Designing a minibinder against yeast capping protein subunit alpha

The target was the alpha subunit of F-actin-capping protein from Saccharomycetales, part of the heterodimer that caps the barbed ends of actin filaments. The site spanned its N-terminal helices, a beta strand and a helix nearer the C-terminus.

Target sequence: MTDTTSLQGIIRSMIEDAPPGSAAPLQKDIKTILNNDDSRKVIAEDLKQYHLNKNYKLVKLTDKDFGIISKYNKSGLKYYDPLLKLKFDYDFDQLKVIDIEENGVEENAEINALNEKICDYALQHFPSFYKGMAIQDGENANIVYIIIVDENLNDANFYNGRWQSFYKLDKGNGELTGEITVKVHYYEDGNVALNTGKHIHETNINVDNIVETISNLEDEFEKALLKNFVALNEHQFKNLRRQLPINRSKVQWGKSIRTYKLGQDAAEGRK

Starting binder, 74 residues: ELIVFRRESEVRIGGRVVKVEEDVLARVDGDDARALVKRKIRIELDDEDVEMVLQELLSSRLDDADDVTITLLN

In silico complex, binder last:
Amino acid sequence: MTDTTSLQGIIRSMIEDAPPGSAAPLQKDIKTILNNDDSRKVIAEDLKQYHLNKNYKLVKLTDKDFGIISKYNKSGLKYYDPLLKLKFDYDFDQLKVIDIEENGVEENAEINALNEKICDYALQHFPSFYKGMAIQDGENANIVYIIIVDENLNDANFYNGRWQSFYKLDKGNGELTGEITVKVHYYEDGNVALNTGKHIHETNINVDNIVETISNLEDEFEKALLKNFVALNEHQFKNLRRQLPINRSKVQWGKSIRTYKLGQDAAEGRK
Amino acid sequence: ELIVFRRESEVRIGGRVVKVEEDVLARVDGDDARALVKRKIRIELDDEDVEMVLQELLSSRLDDADDVTITLLN
């Protein structure tokens, strides 16, 4: 058996492949197996880098307000929210928001107006737990980032979904690039994840037309996505589910290491 | 003792040969053993292929440990 992947590489791969809603249970399982304080720091750092770079973290700041963690709204050791005018920290080991404080830096009027439009757009189109924001690049005033994240974690139906939009506008040349990513996890009688996305490249875009442009692009993608999801739900997921095992991430005690090397996820069928 | 490895193999799903990736993280301390095993099957599909390939998946026999991830390419 050949394996050239380091411990950190395996942990990172497991975290990055986690479907929506699964990162916290997976982190707990990994911590249990590693069982030491140094490994907890490694796991927390891997999770942090994952959320900063690839899977922006939607967090609850108050009973009514959400925030986003990304590399684009990072300011020193904290993350700022341009709509709420606050900064916050996050404990990636305990998975909770800490140390909320007022942000002393004001965005300019153009970015404030764009954030209001993004907030209105997101309210109209994302019915679950969501947040949208616009961030001006700290070093290049021509660059604006727009991030929208929506999560639908439905424990009652074992059906989790996540939408992530990322856009980068270069106001200097009118170029808009970005990516829409959707992840769906169905886990009632199986463990099936669906990932899909669309790369965006548009020209002649500015702060006045960017929200309309995004709305049209996301409407088109959503229509195509709903067509595919209906087909999957009615025919393929039901049949595929009957062929797949349940609880692929369970830790199983008492098995020999040779059994684990055969690659079998074990159900905790007793107890 | 901590055991960590990745193993790659292939399975046939209908008319397709598909890569399987298995990540193992396990701890063995005397008689006690705990393991986390993630065995992943990744399938990348164009929109026009989705229904046909899923029919092939459904006709195939998969290991109980398989995580199935379907990626639609657009």

All structures were computer models, and every effect on binding was predicted from them rather than measured.

At the start, the binder's first three strands faced the target's N-terminal helices, from L7 to L34. Its fourth strand paired with target residues N191 to N195, and its helix lay near target L232 and Q236. Each round swapped binder residues in the running best, initially this starting design.

Round 1 tested I3Y/L25F, for which we would expect binding far weaker than the running best's. Binder I3, in strand 1, had made no steady contact, while L25, in strand 2, had nestled against target I33 and L34. The variant could not be placed with confidence. A ring may have been too bulky at position 25, but the swaps were not tested separately.

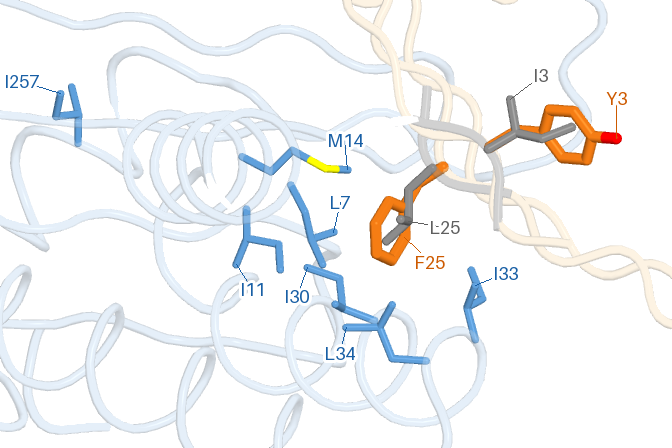
Binder swaps L25F and I3Y with target L7, I33 and L34, showing old side chains in gray, new ones in orange and target residues in blue. Only one of the repeated predictions is pictured each time, with dashes for its possible hydrogen bonds; the discussion ignores those that don't recur across predictions.

Round 2 introduced F5Y, and predicted affinity roughly matched the running best. In strand 1, the phenylalanine had only grazed target I10, and the tyrosine grazed T5 and I10. The pose shifted and binder L72 left target L194, with no evident net effect.

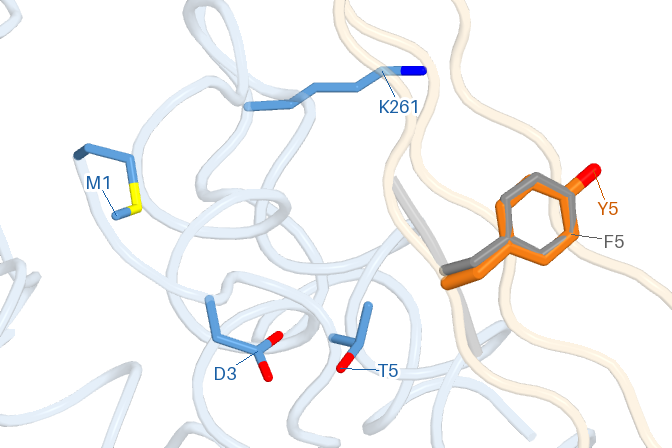
Binder swap F5Y with target M1, D3 and T5.

Round 3 built I3R/E22Q/A26N/D66R, which was modelled as the weaker binder. Of these strand and loop residues, only A26 had reached the target, brushing I33. No reliable pose emerged, so the contacts could not explain the loss.

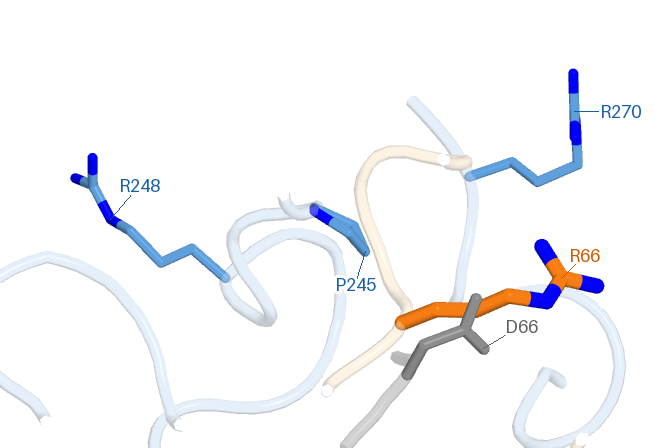
Binder swap D66R with target P245, R248 and R270.

In round 4, the computed interaction of L25Y/V28K lost a great deal of strength against the running best. Binder V28, in strand 2, had no stable contact, whereas L25 had rested on target I33 and L34. Again the placement was uncertain. Both variants with a ring at position 25 fared badly, suggesting that this hydrophobic patch suited leucine better, although each carried a second swap.

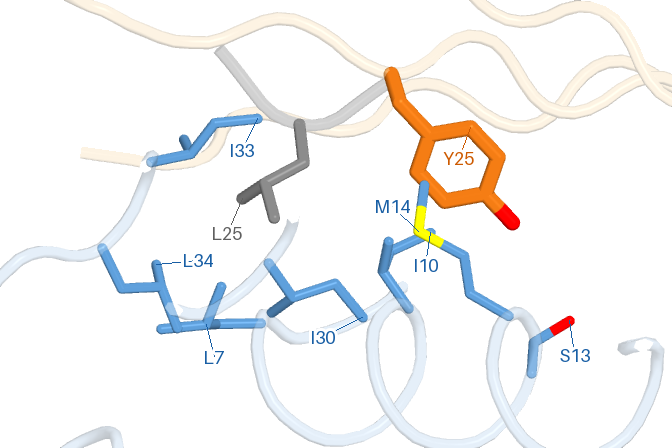
Binder swap L25Y, with the variant laid onto the earlier pose, near target I30, I33 and L34.

Round 5 tested A33H, with binding expected to be on par with the running best's. This binder loop alanine had skimmed target Y260, and the histidine found no lasting partner. The pose moved and binder L72 again left target L194. Position 33 appeared to contribute little.

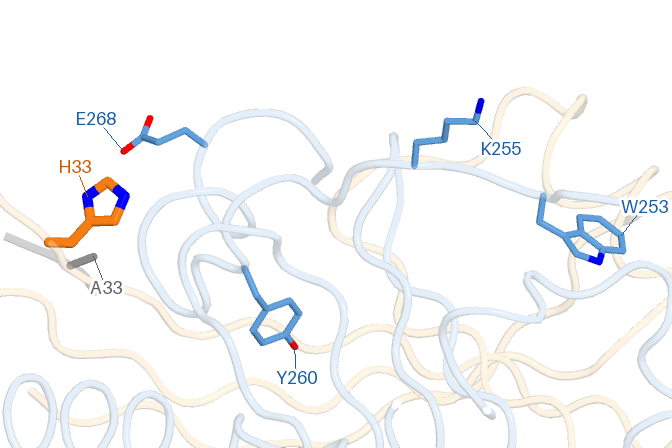
Binder swap A33H with target W253, K255 and Y260.

Round 6 introduced D67L, and predicted affinity increased. At the start of strand 4, the aspartate had hydrogen-bonded to target N191. The leucine instead lay against target P19, N191 and W253. As the pose shifted, binder L36, K40 and T69 gained contact with target I30, W253 and A193, respectively, while L72 left L194. Covering nonpolar surface was probably worth more than the hydrogen bond, for which water could compete. This variant became the running best.

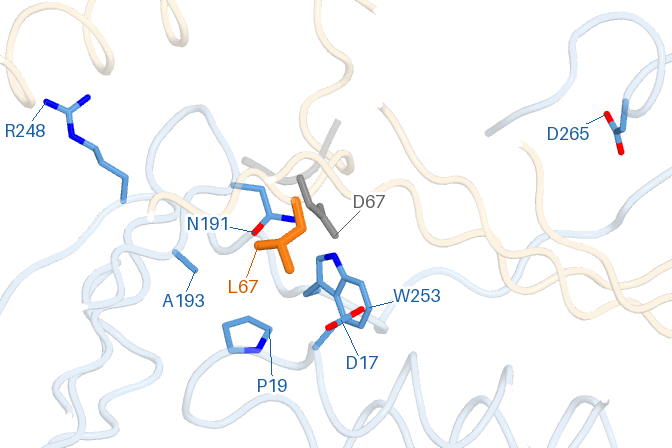
Binder swap D67L with target P19, N191 and W253.

Round 7 built D31Y/I70T, predicted to be much the weaker binder. Loop residue D31 had lightly touched target K261 and L262, and the tyrosine held no contact. In strand 4, T70 kept the backbone hydrogen bonds to target A193 and N195 but lost the isoleucine's packing against L194. The pose shifted, breaking backbone bonds to target R258 and Y260. The smaller, more polar threonine was a plausible cause, though not an isolated one.

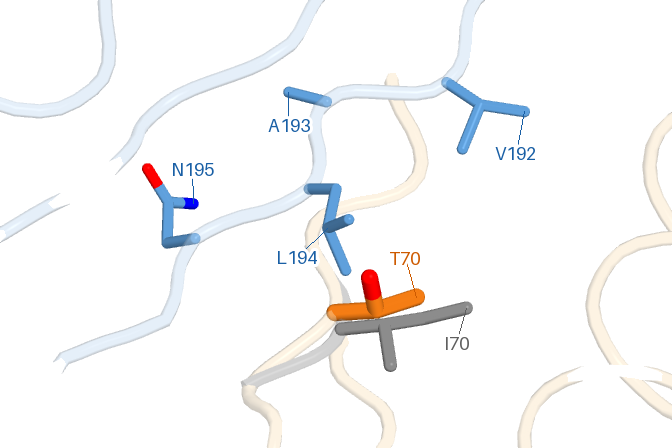
Binder swap I70T with target A193, L194 and N195.

In round 8, the modelled interaction of E8S/R39A/E48D/L67D lost strength against the running best. Binder positions 8 and 48 made no steady contact before or after, and R39A removed glancing contacts with target W253 and R270. Restoring aspartate at 67 kept contact with target N191 but gave up P19 and W253, and the pose moved. This agreed with round 6, although the other swaps may have contributed.

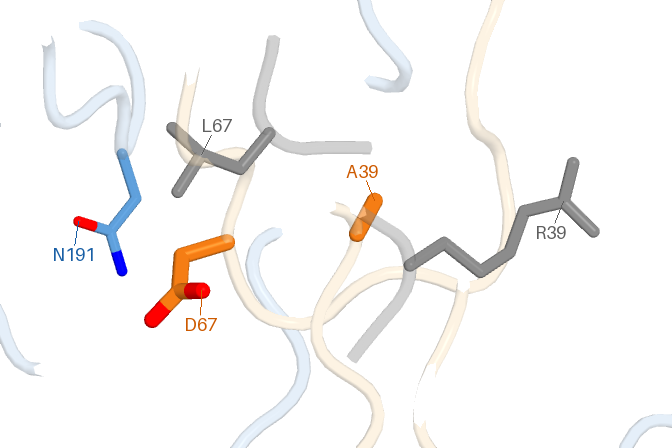
Binder swaps L67D and R39A, with the old binder laid onto the new pose, near target N191.

Round 9 tested L58Y, for which we would expect binding about equal to the running best's. This helix leucine had no steady contact in the running best. The tyrosine hydrogen-bonded to target Q236 and Q243 and leaned on Q236 and N239. These additions brought no clear benefit, perhaps because the polar groups had to shed water to meet, and the swap was not kept.

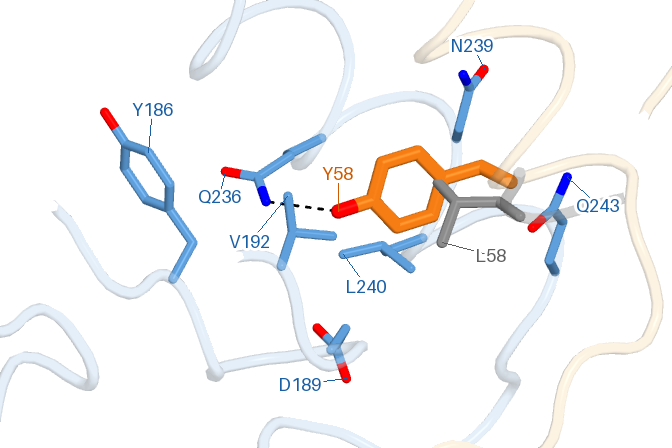
Binder swap L58Y with target Q236, N239 and Q243.

Round 10 introduced E8D/E21A/E51L/D66N, and computed affinity decreased. Binder positions 8 and 21 stayed clear of the target, and position 66 still only brushed target N191. In the helix, E51 had grazed target A231, whereas L51 settled against L232. However, the pose shifted, costing binder R6 its hydrogen bond to target S13 and breaking the backbone bonds to target R258 and Y260. Those losses may have outweighed the new packing.

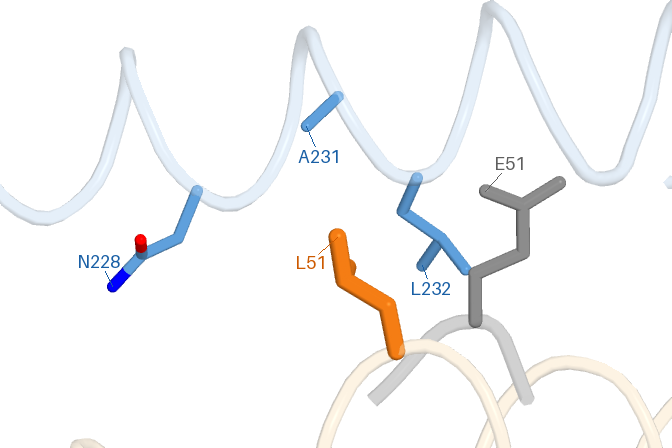
Binder swap E51L with target N228, A231 and L232.

Round 11 built V4A/K38R/L58Y/T69V, which was predicted to be the stronger binder. In strand 1, A4 kept the valine's contacts with target L7 and I10. In strand 3, R38 retained the lysine's contacts with target M14, W253 and G254, while adding L26, a salt bridge to D29 and hydrogen bonds to the W253 and K255 backbone. Binder Y58 met target N239 and L240, and V69 touched A193 more lightly than the threonine had.

Arginine's longer reach and broad charged group offered a likely explanation, especially as L58Y alone had made little difference, but K38R was never isolated. All four swaps were carried forward.

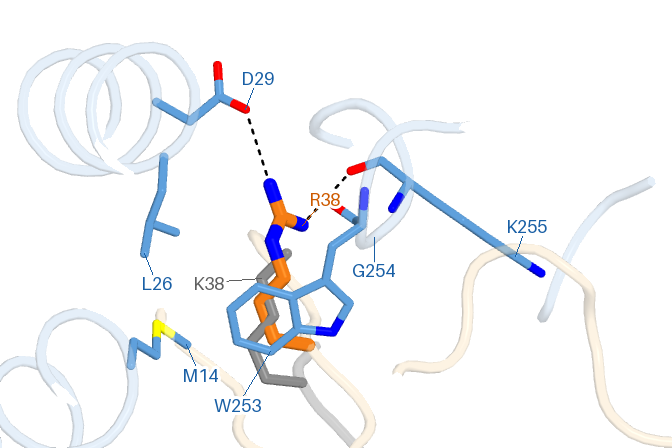
Binder swap K38R with target L26, D29, W253 and K255.

In round 12, the predicted interaction of I70S fell far below the running best's. Binder I70 had covered target L194 while its backbone paired with A193 and N195. The serine lost both the packing and the pairing, only skimming N195 in a shifted pose. Together with round 7, this single swap suggested that a sizeable hydrophobic side chain was needed here to anchor strand 4.

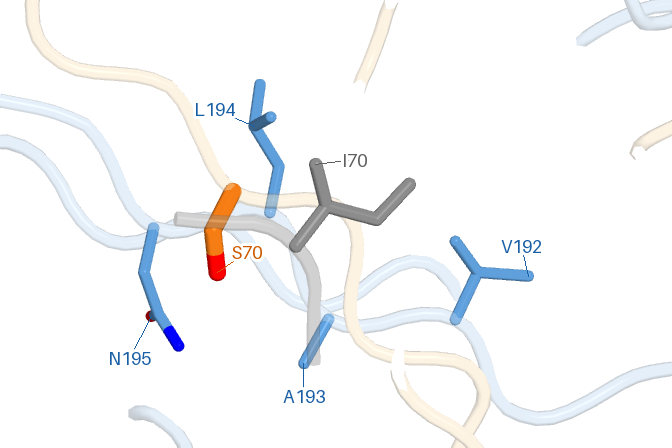
Binder swap I70S with target A193, L194 and N195.

Round 13 tested L36K/A65D, with binding expected to be stronger than the running best's. In strand 3, L36 had rested against target D29 and I30. The lysine lay along D29, T32 and I33 and formed a salt bridge with D29. In the loop, A65 had bonded to the target G254 backbone, whereas D65 made a backbone hydrogen bond to N191. The pose shifted, and binder R27 and R38 gained contact with target I33. Lysine plausibly suited a surface with an acid beside nonpolar groups, though either swap could have driven the gain. Both were carried forward.

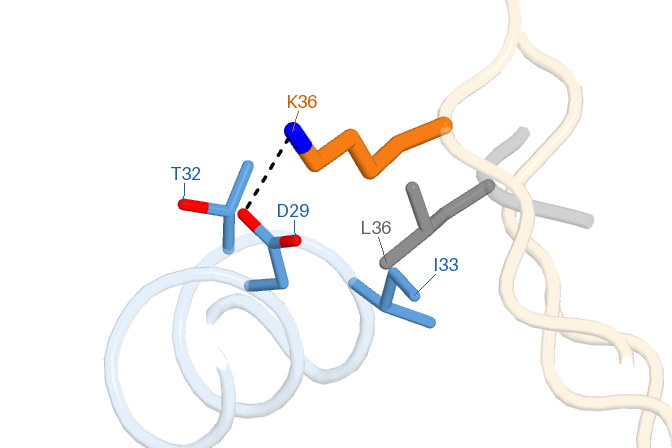
Binder swap L36K, with the old binder laid onto the new pose, near target D29, T32 and I33.

Round 14 introduced E8N/V24I/K36Y/K40L, and predicted affinity decreased. Binder position 8 remained out of contact, and position 24 still grazed target I10 and M14. Y36 touched target M14, L26 and D29 but could not form the lysine's salt bridge. L40 stayed against target D17, losing the salt bridge to it and the hydrogen bonding to S13. Although binder R38 reached D17 in the shifted pose, removing these positive charges probably hurt.

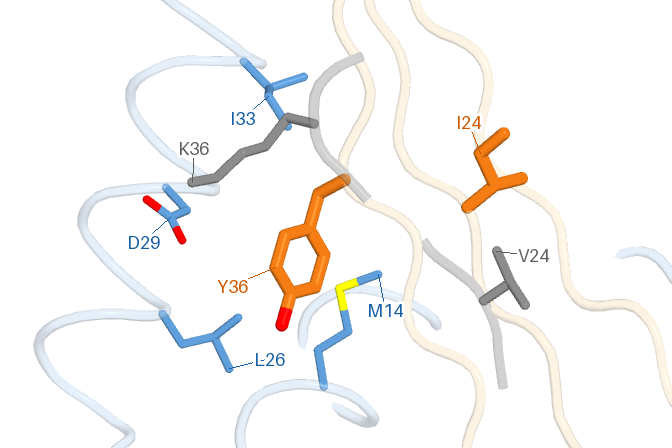
Binder swaps K36Y and V24I, with the old binder laid onto the new pose, near target M14, L26 and D29.

The best design overall came from round 13 and carried V4A/L36K/K38R/L58Y/A65D/D67L/T69V. Its interface was modelled with confidence, and it was predicted to bind far more strongly than the starting design.

Final binder: ELIAFRRESEVRIGGRVVKVEEDVLARVDGDDARAKVRRKIRIELDDEDVEMVLQELYSSRLDDDDLVVITLLN

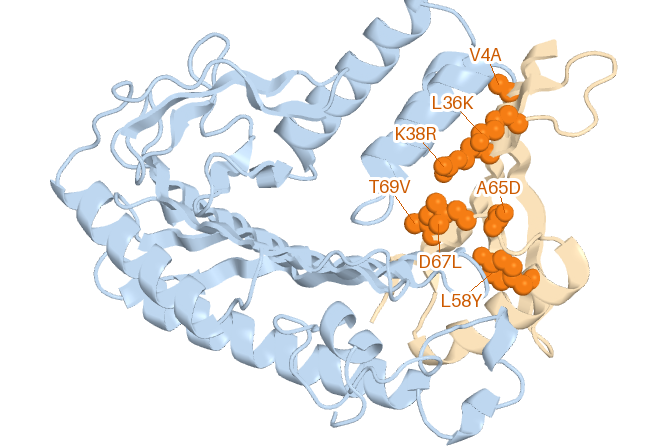
The final complex, with the target in pale blue, the binder in pale orange and side chains that differ from the start as orange spheres.

Against this target, the predictions favored backbone pairing of binder residues 68, 70 and 72 with target N191 to N195, supported by hydrophobic side chains: leucine at 67 against target P19 and isoleucine at 70 against L194. These two positions had the clearest evidence, from single swaps.

On the target's N-terminal helices, the favored design placed leucines at binder positions 2 and 25 against the patch formed by L7, I30, I33 and L34. Long, positive side chains met the target's acids, with binder K36 and R38 at D29 and K40 and R42 at D17, while binder R6 and D23 hydrogen-bonded to target S13. The predictions argued against a small polar residue at 70 or aspartate at 67 and, less directly, against aromatic rings at 25 or the loss of positive charge at 36 and 40.